Antibody variants against the C-terminal domain of FliG

The target is a protein from the FCB group of bacteria that contains the C-terminal domain of FliG, a switch protein of the flagellar motor.

Target sequence: MSLPIHLSTFGDIANLDDDQVKEIIARVGRDDLTVALKAASEPVKDKVLGNMSEEERHALTQYMEYLGPMLLTEVEVVQLQIINKFKDGPGNDEFV

The binder is an antibody Fv, with a heavy and a light variable domain.

Starting design: VH: EVQLVQSGAEVKKPGSSVKVSCKASGGTFRSSAISWVRQAPGQGLEWMGAIPPLSGKANYAQKFQGRVTITADESTSTAYMELSSLRSEDTAVYYCARNRPSKQTLLYWGQGTLVTVSS VL: NFMLTQPHSVSESPGKTVTISCTRSSGSIGSDYVQWYQQRPGSAPTTVIYENNERPSGVPDRFSGSIDSSSNSASLTISGLKTEDEADYYCQSFDFSTIQIIFGGGTKLTVL

The site is mostly helical. It includes a charged stretch around target R30, D31 and D32, a largely nonpolar stretch from A59 to M70, and a helix carrying E74, V78, Q81 and K85.

Every structure and every verdict on binding here comes from computation, with no experiment behind it. Binder residues are marked heavy or light, and numbering runs sequentially along each chain rather than by an antibody scheme. Each variant is built from and compared with the reference, the best design so far, which is initially the starting design.

1. Light D32G, in CDR-L1, leaves predicted affinity about the same. The aspartate forms a salt bridge with target R30, while glycine makes no lasting contact. An unfavorable approach of light R24 to the same arginine also disappears, which may offset the loss. The starting design remains the reference.

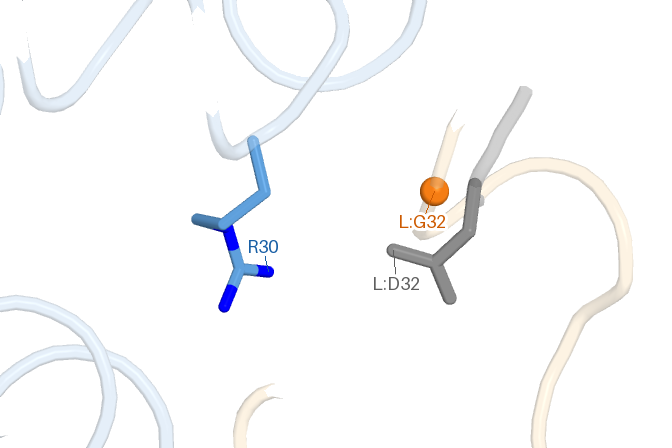
Light D32G is shown beside target R30, with the old side chain in gray, the new one in orange and the target in blue. Here and below, any dashes link polar atoms that lie close in one sampled model; the text counts only contacts that most of the models share.

2. Light I99Y, in CDR-L3, scores far below the reference. The isoleucine rests against target Y63 and Y66. With tyrosine the complex cannot be modelled reliably, so there are no new contacts to interpret. The larger ring may not fit there, but that is conjecture.

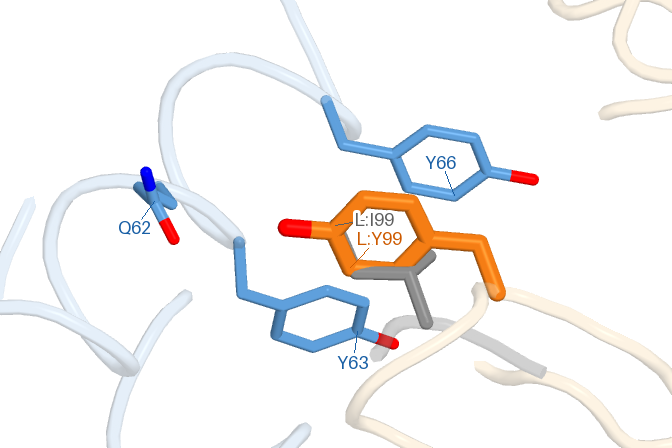
Light I99Y is shown with target Q62, Y63 and Y66.

3. Light Y33T and light F96D together are predicted to impair binding. The tyrosine lies against target G29 and D32 and hydrogen-bonds to the latter, whereas threonine holds no stable contact. At light 96, aspartate gains a salt bridge to target R30 but gives up the phenylalanine's contacts with A59, L60 and Y63, and light D32 loses its own bridge to that arginine. The new charge pair appears not to repay the lost packing, though the replacements cannot be judged separately.

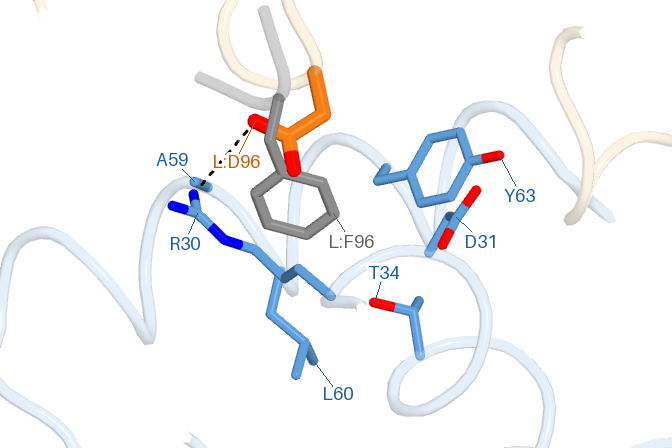
Light F96D is shown with target R30, A59, L60 and Y63.

4. With heavy S102A, in CDR-H3, predicted affinity increases. Serine and alanine both touch target V35, and removing the hydroxyl plausibly suits that nonpolar neighbor, since burying a polar group without a partner is costly. Elsewhere, heavy P101 now meets target E74, and light F96 meets target D31. This variant becomes the reference.

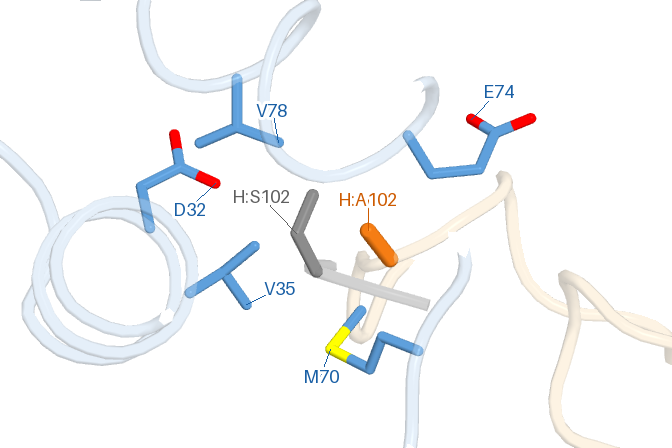
Heavy S102A is shown with target V35, M70, E74 and V78.

5. Heavy R30P, in CDR-H1, scores level with the reference. Arginine only grazes target L71, while proline settles against it, and heavy Q104 gains a backbone hydrogen bond to target D31. Other heavy-chain contacts with target P69 and E74 are lost, so the changes may cancel. The replacement is not kept.

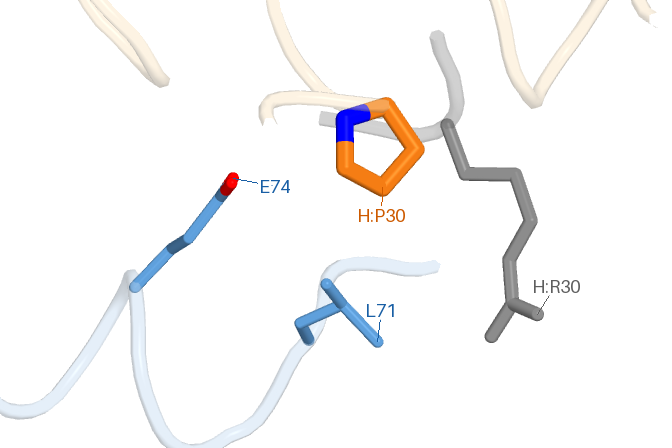
Heavy R30P is shown with target L71 and E74.

6. Light F96I is predicted to improve binding. Phenylalanine touches target R30, D31, A59, L60 and Y63, and isoleucine retains R30, L60 and Y63. The contacts alone do not explain the gain, but a smaller, branched hydrophobic side chain may fit this surface more comfortably. The new reference carries heavy S102A and light F96I.

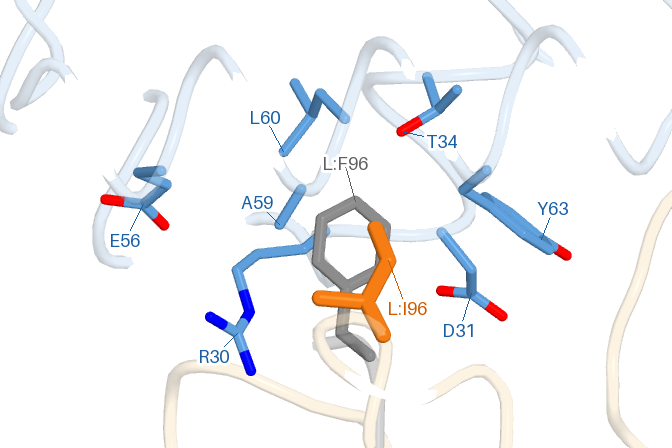
Light F96I is shown with target R30, D31, A59, L60 and Y63.

7. Combining light Y33G with light I96F decreases predicted affinity. In the reference, the tyrosine covers target V28, G29 and D32, hydrogen-bonding to the G29 backbone and to D32. Glycine supplies none of this, and heavy K103 loses its hydrogen bond to target Q81 while gaining a salt bridge to target D31. Phenylalanine regains target A59 but undoes the favorable replacement of variant 6, so either change could contribute.

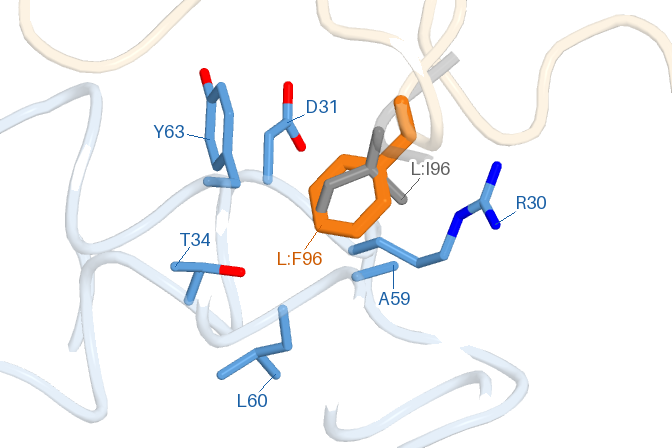
Light I96F is shown with target R30, A59, L60 and Y63.

8. Light Y33M with light I99V scores far below the reference. Methionine only brushes target G29 and lacks the tyrosine's hydrogen bonds, and nearby light S31 loses its hold on target R30. Valine preserves the isoleucine's contacts with target Y63 and Y66. This points toward light 33 as the larger problem, although the pair does not isolate it.

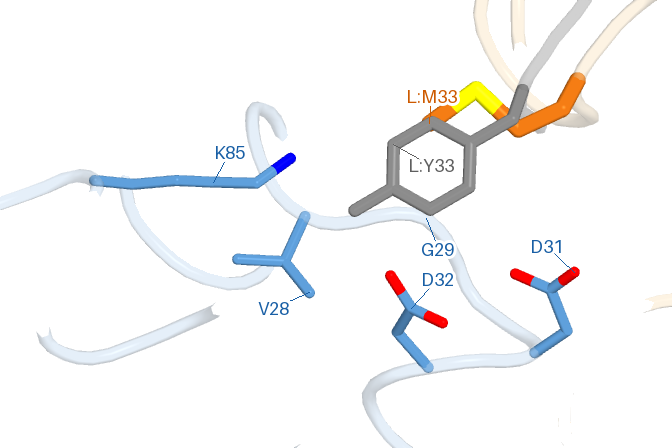
Light Y33M is shown with target V28, G29 and D32.

9. Heavy P52M and heavy A102R together are predicted to impair binding. In CDR-H2, methionine keeps the proline's contact with target Y66 and adds L67. Arginine reaches beyond target V35 to M70, E74, V77 and V78, and hydrogen-bonds to the E74 backbone. Meanwhile heavy N59 parts from target Y66, and light F94 from target D31. More contact need not be better: a bulky charged group among mostly nonpolar residues may be costly, though the methionine could also be responsible.

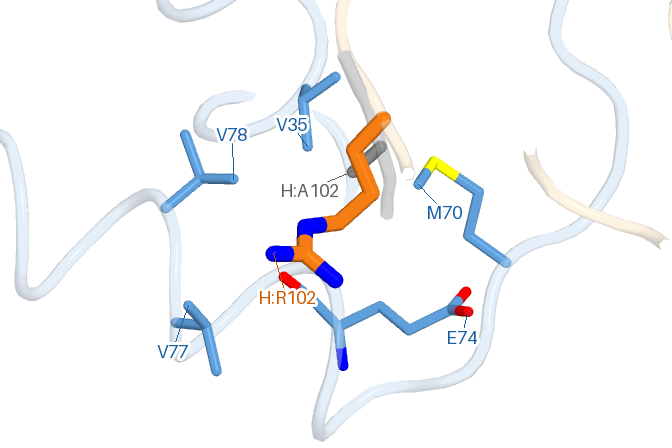
Heavy A102R is shown with target V35, M70, E74, V77 and V78.

10. With light Y33G alone, predicted affinity decreases sharply. The tyrosine's packing and hydrogen bonds around target V28, G29 and D32 vanish. Heavy K103 also loses its packing against target D32 and its hydrogen bond to Q81, and light S31 no longer rests against target R30. The ring therefore seems to support its neighbors too. The contacts do not explain why variant 7, which also has this glycine, suffers less.

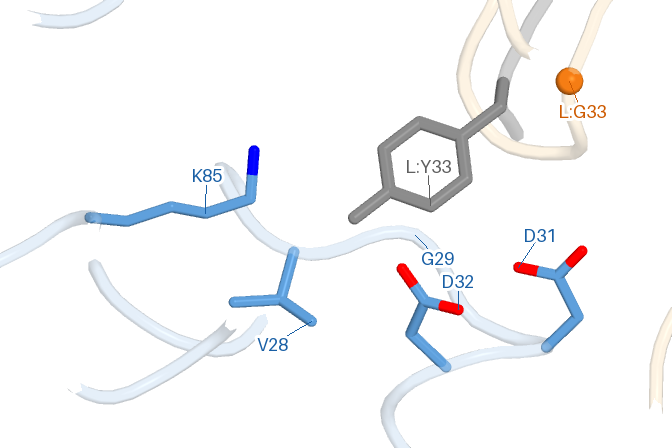
Light Y33G is shown with target V28, G29 and D32.

11. Heavy K103N, in CDR-H3, scores below the reference. Lysine forms a salt bridge with target D32 and a hydrogen bond with Q81. The shorter, neutral asparagine touches target D31 and D32 and hydrogen-bonds to the latter, while heavy R100 takes over the bond to target Q81. A hydrogen bond appears to be an incomplete substitute for positive charge beside these acidic residues.

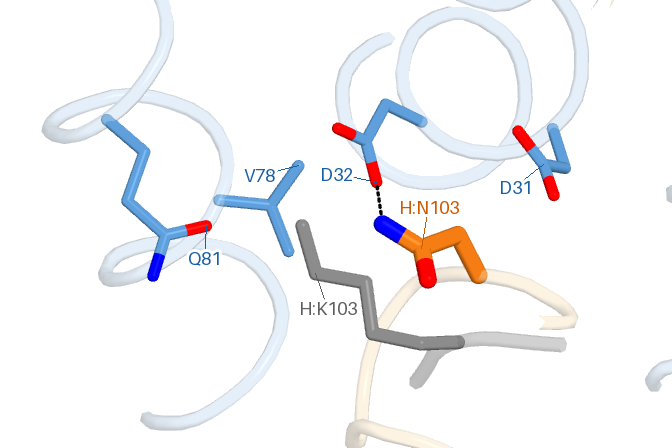
Heavy K103N is shown with target D31, D32, V78 and Q81.

12. Light S97A, in CDR-L3, makes no appreciable difference to predicted affinity. Both side chains only skim target A59 and Q62. The same hydroxyl removal helps at heavy 102, but here it probably lies too near the edge of the interface to matter. The reference keeps its serine.

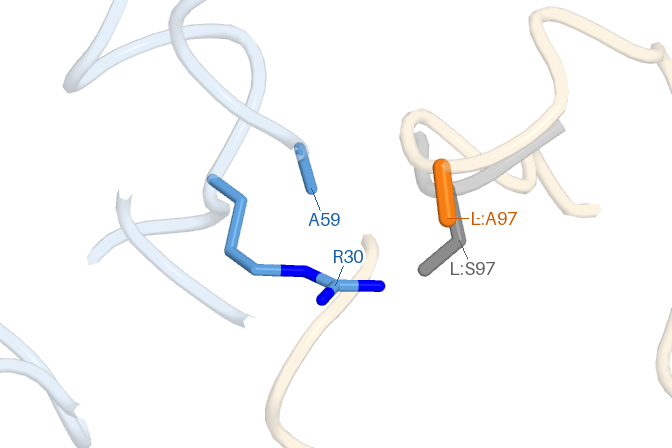
Light S97A is shown with target R30 and A59.

13. Pairing heavy K103Q with light F94Y is predicted to impair binding. Glutamine hydrogen-bonds to target D32 but loses the lysine's salt bridge and its bond to Q81. At light 94, tyrosine keeps the phenylalanine's contact with target Y63 but not with D31. The result agrees with a preference for positive charge at heavy 103, although the added hydroxyl may share the cost.

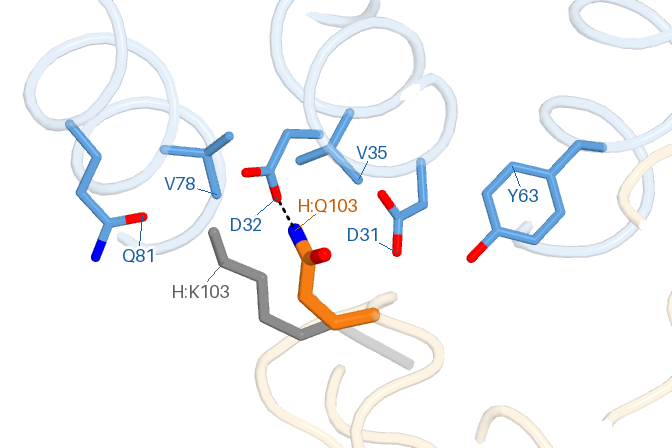
Heavy K103Q is shown with target D31, D32 and Q81.

14. Light S31K, in CDR-L1, scores about the same as the reference. Both residues lie against target R30 and form a backbone-to-backbone hydrogen bond with it, which needs no particular side chain. Lysine adds a salt bridge to target E56, perhaps earning only enough to pay for shedding water and restraining its flexible chain. It is not carried forward.

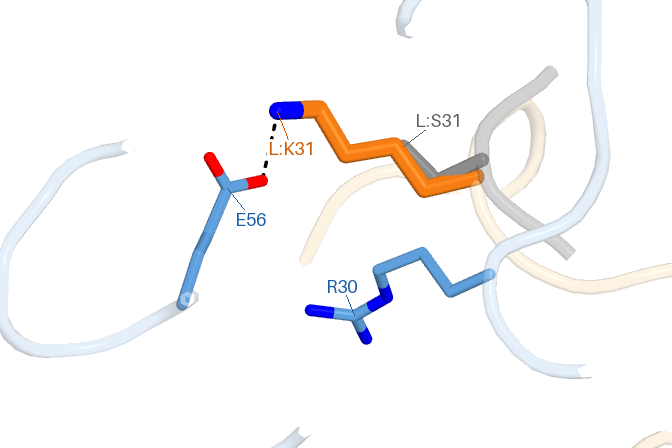
Light S31K is shown with target R30 and E56.

15. Light Y33A is predicted to impair binding severely. Like glycine, alanine keeps none of the tyrosine's contacts with target V28, G29 and D32. The hydrogen bonds from heavy K103 to target Q81 and from light S31 to target R30 also go. Since alanine is less flexible than glycine, the shared cause is probably the missing ring and hydroxyl rather than a loosened backbone.

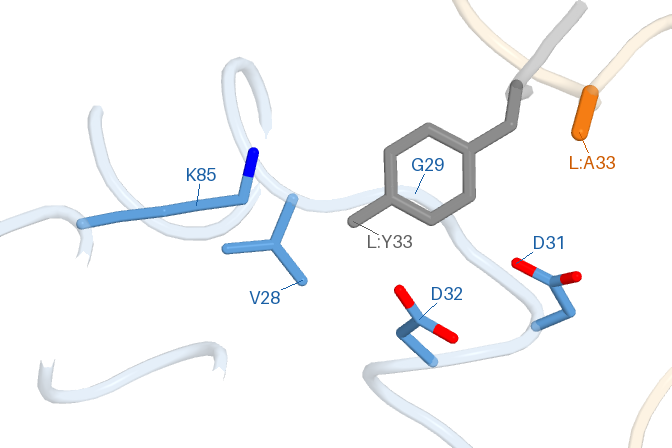
Light Y33A is shown with target V28, G29 and D32.

16. With heavy K57L and light P56F, predicted affinity increases. Heavy 57, in CDR-H2, makes only glancing contact with target Y66 before and after, and light 56, in CDR-L2, has no persistent contact in either form. Elsewhere, light D95 gains a salt bridge to target R30, and heavy Q104 meets target L67 while losing its hydrogen bond to Y63. Heavy K103 and light I99 also lose some packing. The effect may be indirect, but the contacts do not settle its cause, and neither replacement can be credited alone. Both enter the reference.

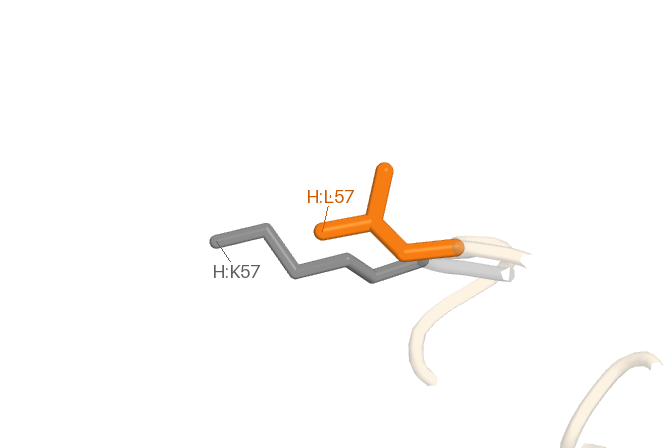
Heavy K57L is shown with no target residue near enough to be drawn.

17. Heavy L54I with heavy K103V scores far below the reference. Isoleucine sits against target P69, which leucine only grazes. Valine puts a nonpolar group against target D31 and D32, in place of the lysine's salt bridge and its bond to Q81. Heavy R100 picks up those interactions, but light D95 loses its bridge to target R30, and contacts with target L67 and E74 are lost. Variant 11 makes the missing lysine the likelier cause, without clearing the isoleucine.

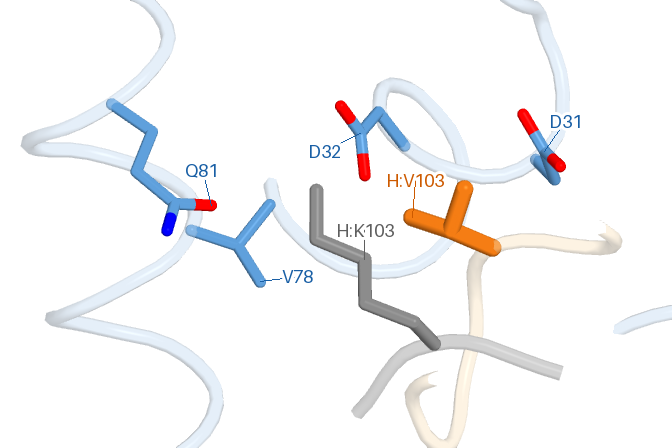
Heavy K103V is shown with target D31, D32, V78 and Q81.

The best design overall is variant 16, which carries heavy K57L, heavy S102A, light P56F and light F96I. It scores far above the starting design, and its interface is modelled with confidence.

Final design: VH: EVQLVQSGAEVKKPGSSVKVSCKASGGTFRSSAISWVRQAPGQGLEWMGAIPPLSGLANYAQKFQGRVTITADESTSTAYMELSSLRSEDTAVYYCARNRPAKQTLLYWGQGTLVTVSS VL: NFMLTQPHSVSESPGKTVTISCTRSSGSIGSDYVQWYQQRPGSAPTTVIYENNERFSGVPDRFSGSIDSSSNSASLTISGLKTEDEADYYCQSFDISTIQIIFGGGTKLTVL

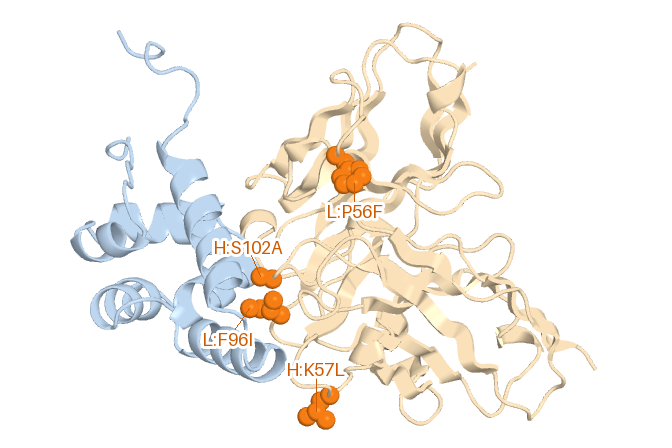
The final complex is shown with the target in pale blue, the binder in pale orange and the side chains that differ from the start as orange spheres.

The predictions favor a binder that engages target D32 from both chains. Light 33 is best left as tyrosine, lying over target V28, G29 and D32 and hydrogen-bonding there, since every variant without it scores lower. Heavy 103 favors lysine, which pairs with target D32 and reaches Q81, over the neutral residues tried.

On the nonpolar surfaces, the predictions favor modest hydrophobic side chains: isoleucine at light 96 against target L60 and Y63, alanine at heavy 102 near target V35 and E74, and isoleucine rather than tyrosine at light 99 beside target Y66. Heavy L57 and light F56 are supported only as a pair. The main things to avoid are trimming light Y33, removing the charge at heavy 103 and adding a bulky ring at light 99, with weaker evidence against enlarging heavy 102 or making light 96 acidic. Salt bridges from light 31 or light 32 make little difference to predicted affinity.